Target, the NIF system FeS cluster assembly NifU C-terminal domain-containing protein from Phycisphaerae: MSKKQVESILEELRPAIQADGGDVHLVDITTDGVVQVRFEGECLRCPSRDMTLRSGIETTLRNRLQSITGVEEVNN

Starting minibinder, 88 residues: SRRRRRFIERLVERGGSPLEEAYRRLERQGLSPGFIEFLIIVLISMMEAAARRARSAEELRRLFVEAFRRVGLPEELARRAARYKLAN

Folding the sequences together gives this model.
């Protein structure tokens, strides 16, 4: 499992998310392969858009990295 | 815009006219440029995974249809994209 690989994939997605008025940052990866992220930006707080962003990030990560099992938002 | 033009040019290089049409159809749905880019990146990720997994042309088409549906795009465009992928 590589934190660097997850960060690289998130960096590919960030410009699009930033152009939509938000951002995403990696917080940690659990031992079970759950990627913990923090979203920023007021438009990312819309329920349907937030769910779509999280699902799309998870899909992309799982398609590219077999050890990833999910994505969750954390509020620290 | 310059960002939009560059993004579309990369799409054409990567997946030809089906991906360019995918972008334009999402624009007609009224989505913001950033959100469209996000959805297209997700779509390409699913298409690449499908290409690795599919064991037949039929399975590839089915996986592309599912991927396109998930981002709000029609089945006929998915079939065009699969045809393009199989030819290239």
């Amino acid at each position: 499992m590589s934190k660097k690989q997850v960060e690289s994939i998130l960096e590919e997605l960030r410009p699009a998310i930033q152009a939509d008025g938000g951002d995403v940052h990696l917080v940690d990866i659990t031992t079970d392969g759950v990627v913990q992220v923090r979203f920023e930006g007021e438009c990312l707080r819309c329920p349907s858009r937030d769910m779509t962003l999280r699902s799309g990030i998870e899909t992309t990560l799982r398609n590219r990295l077999q050890s990833i099992t999910g994505v969750e938002e954390v509020n620290n | 815009s310059r960002r939009r033009r560059r993004f579309i040019e990369r799409l054409v290089e990567r997946g030809g006219s089906p991906l360019e049409e995918a972008y334009r159809r999402l624009e007609r749905q009224g989505l913001s440029p950033g959100f469209i880019e996000f959805l297209i990146i997700v779509l390409i990720s699913m298409m690449e995974a499908a290409a690795r997994r599919a064991r037949s042309a039929e399975e590839l088409r089915r996986l592309f249809v599912e991927a396109f549906r998930r981002v709000g795009l029609p089945e006929e465009l998915a079939r065009r994209a699969a045809r393009y992928k199989l030819a290239n």

The site was mostly helical. On binder helix 3, Phe38 sat among target Leu13, Ile17, Leu53, Gly56 and Ile57, while Ser45, Ala49 and Arg52 met target Asn63. Elsewhere, binder Arg3, Ser32 and Arg70 hydrogen-bonded to the target's Pro15 backbone, Asp20 and Thr59, respectively.

All structures and binding outcomes here were computed, with no experiments behind them. Each design made substitutions in the template, meaning the best binder so far.

## Design 1

Ile41→Val with Ala49→Val was predicted to be very detrimental to binding. These helix 3 residues had rested on target Leu13 and Asn63, respectively, and the variant found no reliable pose. Valine may have been too short at 41 or too bulky at 49. The starting binder remained the template.

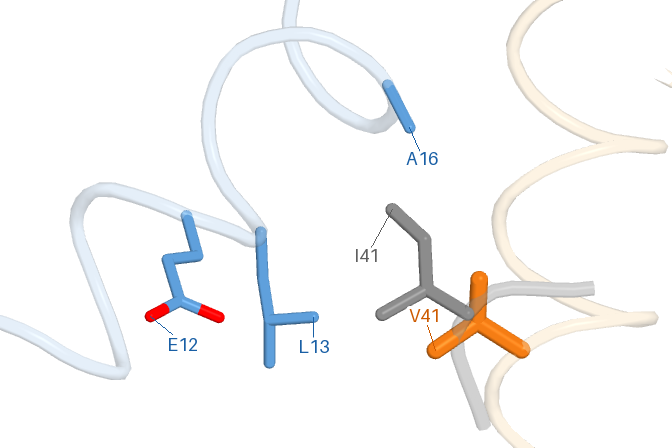
Ile41→Val near target Glu12, Leu13 and Ala16, with the old side chain gray, the new orange and target residues blue. In every panel, a dashed line is a polar contact in that particular model; some don't hold up in repeat predictions, and the text doesn't count them.

## Design 2

With Glu37→Leu and Leu39→Asp, predicted affinity decreased. The original helix 3 residues only grazed target Ala16 and Thr52, so their contacts hardly explained why the pose became uncertain. Aspartate's low helix propensity may have contributed.

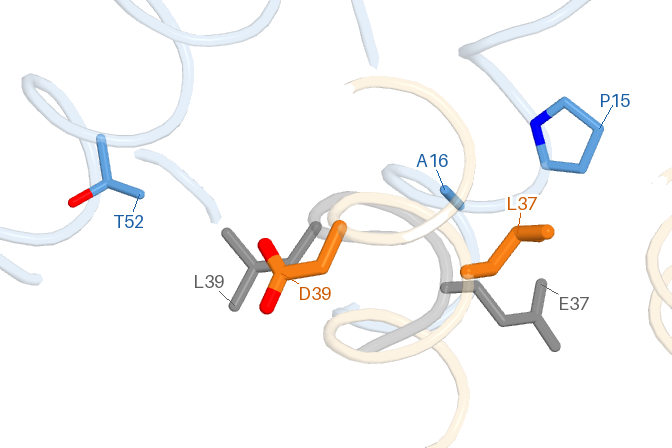
Glu37→Leu and Leu39→Asp near target Pro15, Ala16 and Thr52.

## Design 3

The modelled effect of Glu37→Tyr and Phe38→Val was sharply reduced engagement. No dependable complex emerged. Valine probably could not fill the hydrophobic patch that the phenylalanine ring had occupied, although the tyrosine could also have mattered.

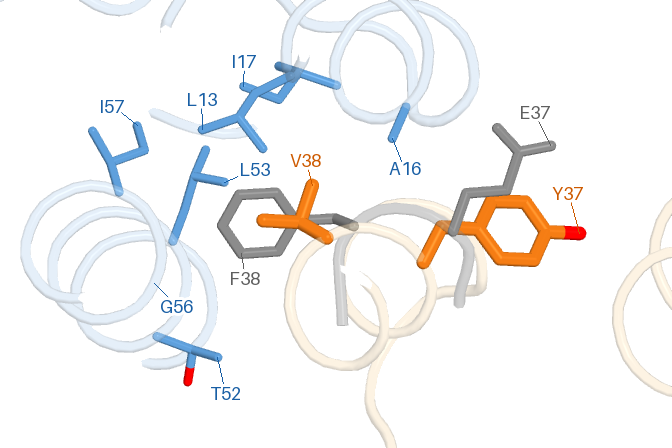
Phe38→Val and Glu37→Tyr among target Leu13, Ile17, Leu53 and Ile57.

## Design 4

Modelling Phe35→Ser with Ala49→Ser suggested far better binding. Phe35, early in helix 3, had lain against target Arg49, Thr52 and Leu53. Ser35 instead hydrogen-bonded to target Asp20 through both side chain and backbone, and the backbone of binder Gly34 joined in. Ser49 kept the packing on target Asn63 and added a hydrogen bond.

Small hydroxyl groups plausibly suited both polar partners, though neither substitution was tested alone. This became the template.

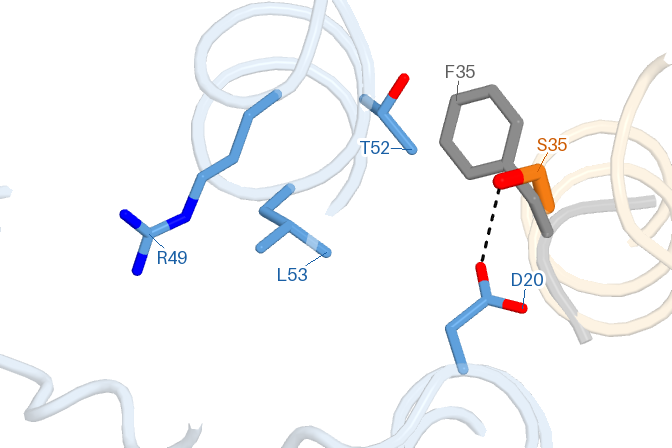
Phe35→Ser near target Asp20, Arg49, Thr52 and Leu53.

## Design 5

Gln29→Glu and Ser49→Ala were predicted to make the binder bind far worse. Its placement became unreliable. Gln29, on helix 2, had no lasting target contact, whereas alanine removed the hydroxyl bonded to target Asn63. This template may have depended on that bond, but the added charge could not be excluded.

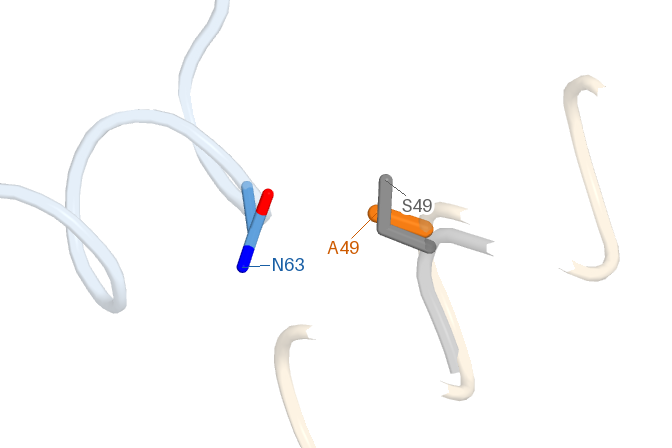
Ser49→Ala beside target Asn63, with the variant laid onto the template's pose.

## Design 6

Arg5→Glu with Ser35→Arg was expected to harm binding. Position 5, on helix 1, had no stable target contact either way. Arg35 formed a salt bridge with target Asp20 but also pressed against the like-charged target Arg49, and the backbone bonds from binder 34 and 35 disappeared. Those costs may have outweighed the bridge.

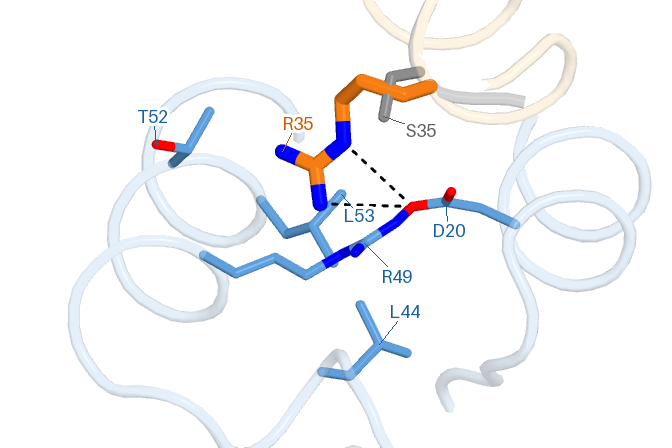
Ser35→Arg near target Asp20, Arg49, Thr52 and Leu53.

## Design 7

After Ile41→Val and Ser45→Thr, computed affinity fell steeply. Ser45 had packed against target Thr60 and hydrogen-bonded to Asn63, and the variant had no convincing pose. Threonine keeps a hydroxyl, but its methyl might have crowded that spot while valine reached less far toward target Leu13.

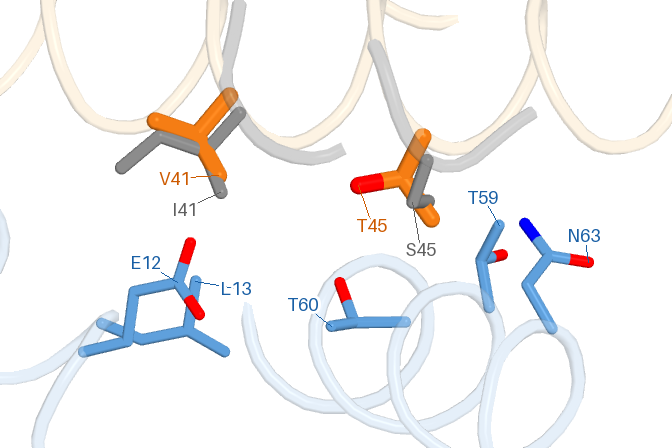
Ser45→Thr and Ile41→Val near target Leu13, Thr60 and Asn63.

## Design 8

For Ser35→Val with Ile41→Val, predicted engagement was far below the template's. The new contacts could not be established. Valine at 35 cannot supply a side-chain hydrogen bond to target Asp20, which may have compounded looser packing at 41.

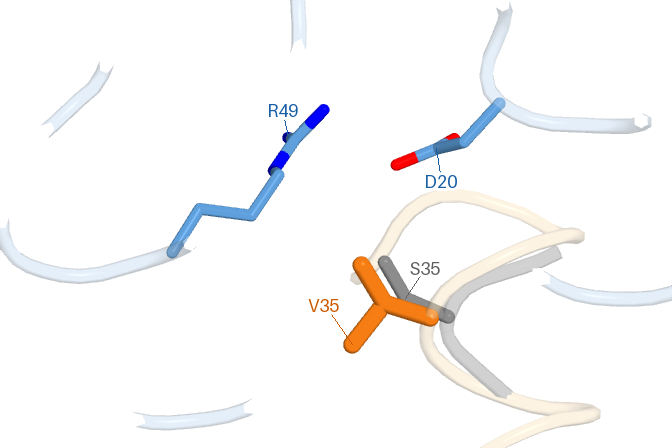
Ser35→Val near target Asp20 and Arg49.

## Design 9

Calculations on Ile41→Val and Arg70→Lys pointed to much poorer binding. No trustworthy pose remained. Lysine preserves the charge on helix 4, but it is shorter than arginine and may have missed target Thr59. The recurring Val41 was an equally plausible cause.

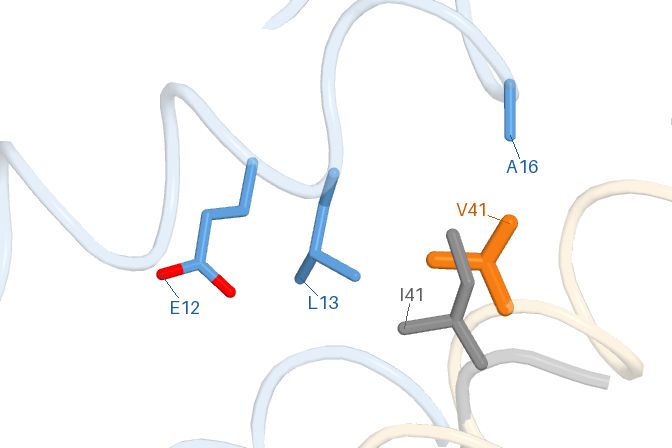
Ile41→Val near target Glu12, Leu13 and Ala16.

## Design 10

Glu37→Lys and Ser45→Gly made the modelled binding far worse. The binder could not be placed with confidence. Glycine removed the side chain that met target Thr60 and Asn63 and may have loosened helix 3, while lysine reversed a charge at the interface edge.

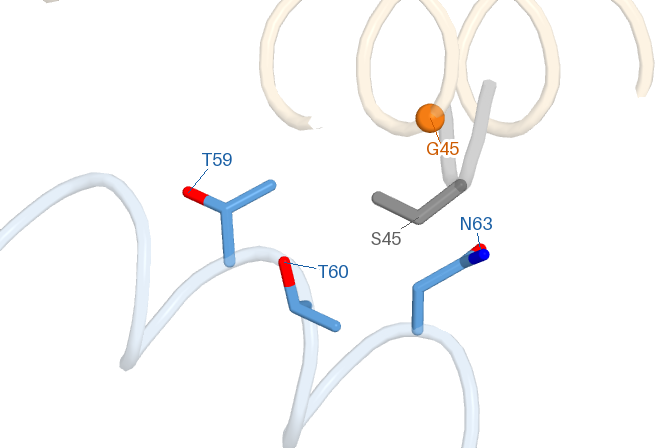
Ser45→Gly near target Thr59, Thr60 and Asn63.

## Design 11

Glu37→Leu with Arg70→Gln was predicted to be strongly unfavorable. The bound arrangement was unresolved. Glutamine may not have reached target Thr59 as arginine had, though Leu37 had also appeared in the weaker design 2.

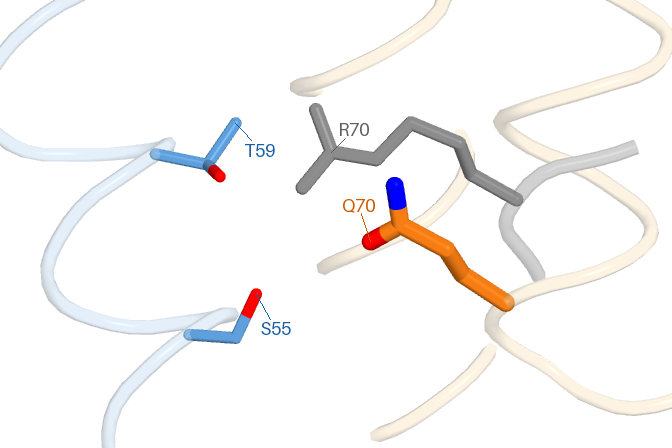
Arg70→Gln near target Ser55 and Thr59.

## Design 12

As a result of Gly34→Asn and Arg52→Tyr, expected affinity dropped sharply. On helix 3, Gly34's backbone had bonded to target Asp20, and Arg52 to the backbone of target Asn63. Asparagine might have crowded the first bond and tyrosine broken the second, but there was no credible pose to check.

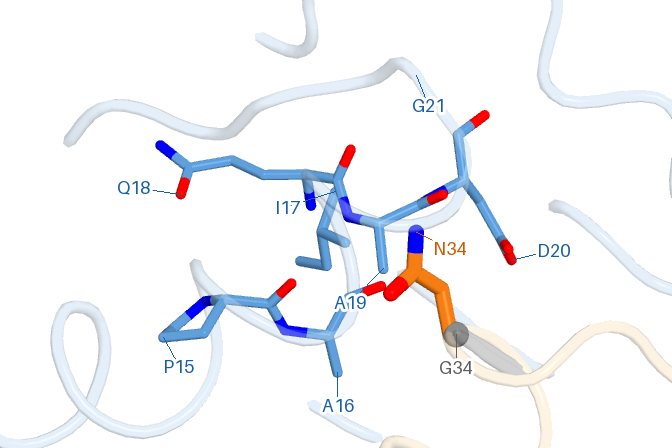
Gly34→Asn near target Ala16, Ile17 and Asp20, with the variant laid onto the template's pose.

## Design 13

The computed effect of Ile41→Met and Val42→Thr was greatly reduced engagement. The pose became indeterminate. Val42 had fitted against target Gly56 and Thr59, where a polar hydroxyl may have been costly, and flexible methionine may have matched target Leu13 less well than isoleucine. Design 4 was still the template.

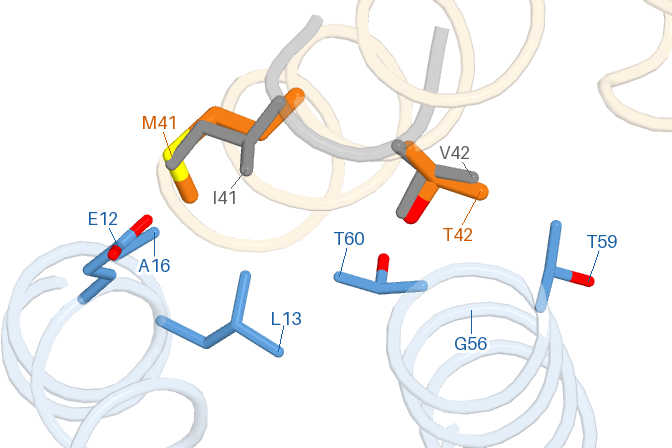
Val42→Thr and Ile41→Met near target Leu13, Gly56 and Thr59.

## Design 14

Modelling Ser35→Arg with Leu39→Lys suggested better binding. Arg35 packed against target Asp20 and formed a salt bridge with it. Leu39 had lacked a consistent partner, but Lys39 bridged to target Asp50. Binder Val42 gained packing on target Met51, and Arg70 on target Thr59, although Gly34 lost its bond to Asp20.

Unlike in design 6, Arg35 showed no close approach to target Arg49. Its value thus seemed to depend on its surroundings, perhaps on lysine securing the second aspartate. This became the template.

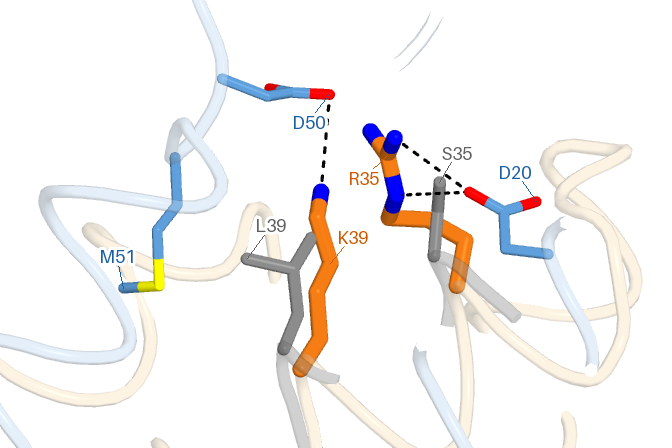
Ser35→Arg and Leu39→Lys near target Asp20, Asp50 and Met51.

## Design 15

Gln29→Glu and Ser49→Ala left predicted binding about the same. Glu29 found no steady partner, and Ala49 still touched target Asn63 without the hydrogen bond. The same pair had been very costly in design 5, so the new salt bridges may have made that bond dispensable. The template was unchanged.

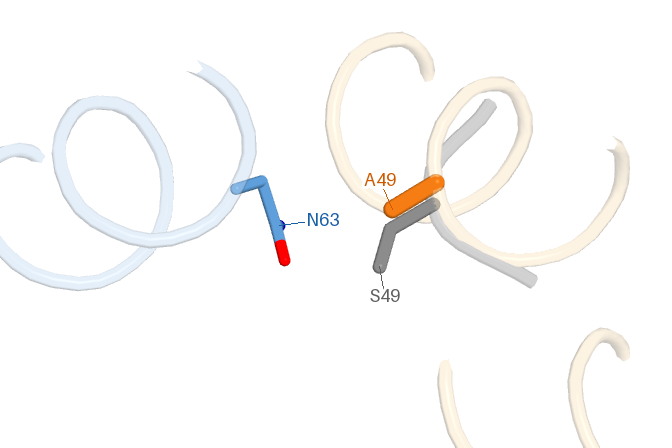
Ser49→Ala beside target Asn63.

## Design 16

Phe38→Leu with Arg70→Asn was expected to damage binding severely. No clear pose survived. Leucine is hydrophobic but probably filled less of the patch than the ring had, and asparagine was likely too short to replace arginine against target Met51 and Thr59.

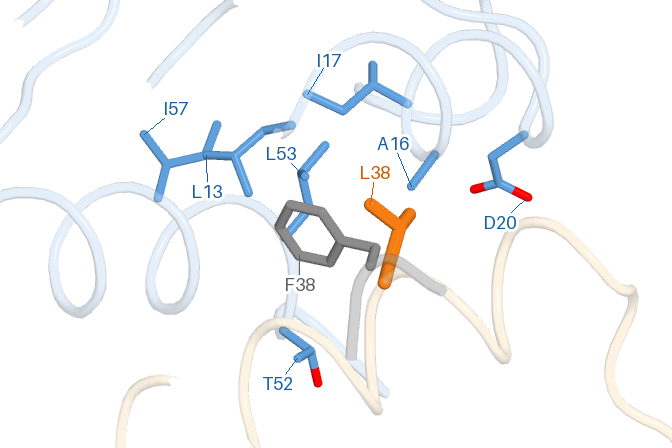
Phe38→Leu among target Leu13, Ile17, Leu53 and Ile57.

## Design 17

With Arg5→Glu and Gln29→Glu, computed affinity roughly held. Neither position engaged the target consistently before or after, which probably explained the tolerance. Neither substitution was carried forward.

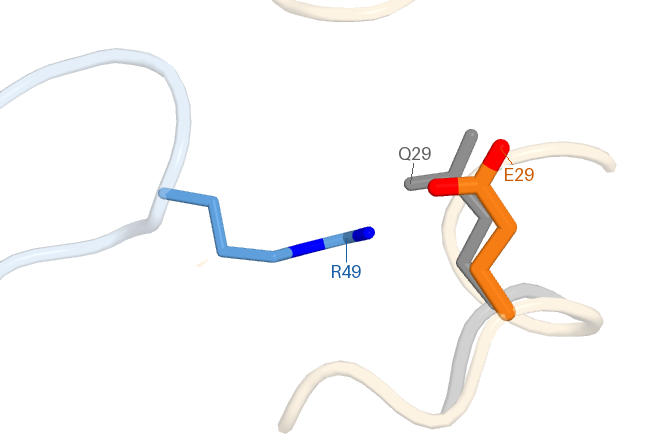
Gln29→Glu shown with target Arg49.

## Design 18

For Arg3→His with Ser32→Ala, modelled engagement was much reduced. On helix 1, histidine lost arginine's hydrogen bond to the target Pro15 backbone. In the loop, alanine merely brushed target Asp20, to which serine had bonded. Either loss could have been responsible.

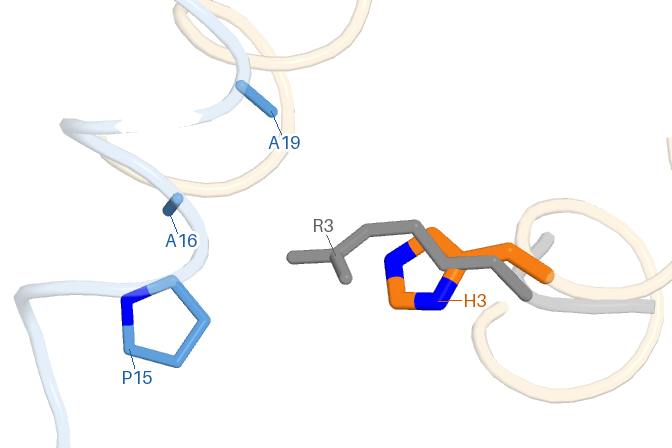
Arg3→His near target Pro15, Ala16 and Ala19.

## What the predictions favored

Design 14 was the best overall, predicted to bind far better than the start: SRRRRRFIERLVERGGSPLEEAYRRLERQGLSPGRIEFKIIVLISMMESAARRARSAEELRRLFVEAFRRVGLPEELARRAARYKLAN

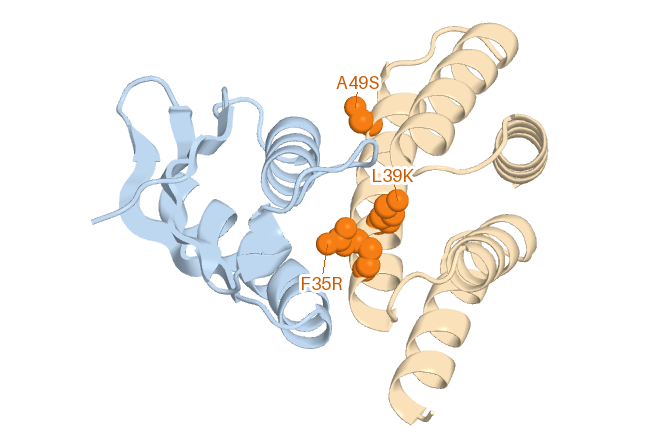
The final complex, with the target pale blue, the binder pale orange and side chains that differ from the start as orange spheres.

The net substitutions were Phe35→Arg, Leu39→Lys and Ala49→Ser, and the interface was confidently modelled. The predictions favored a hydrophobic center on helix 3: an aromatic Phe38, Ile41 against target Leu13, and Val42 and Met46 around target Thr59. Beside it, they favored positive side chains at 35 and 39 together, facing target Asp20 and Asp50.

Hydrogen-bond donors completed the interface: long arginines at 3, 52 and 70, and small serines at 32, 45 and 49. The hydroxyl at 49 looked optional once both salt bridges were present, and positions 5 and 29 then tolerated glutamate.

Because substitutions came in pairs, individual blame remained tentative. With that caveat, the predictions argued against shrinking Phe38, replacing Ile41 even conservatively, making Val42 polar, placing an acid at 39, altering Gly34, Glu37 or Ser45, and giving up Ser32 or the interface arginines.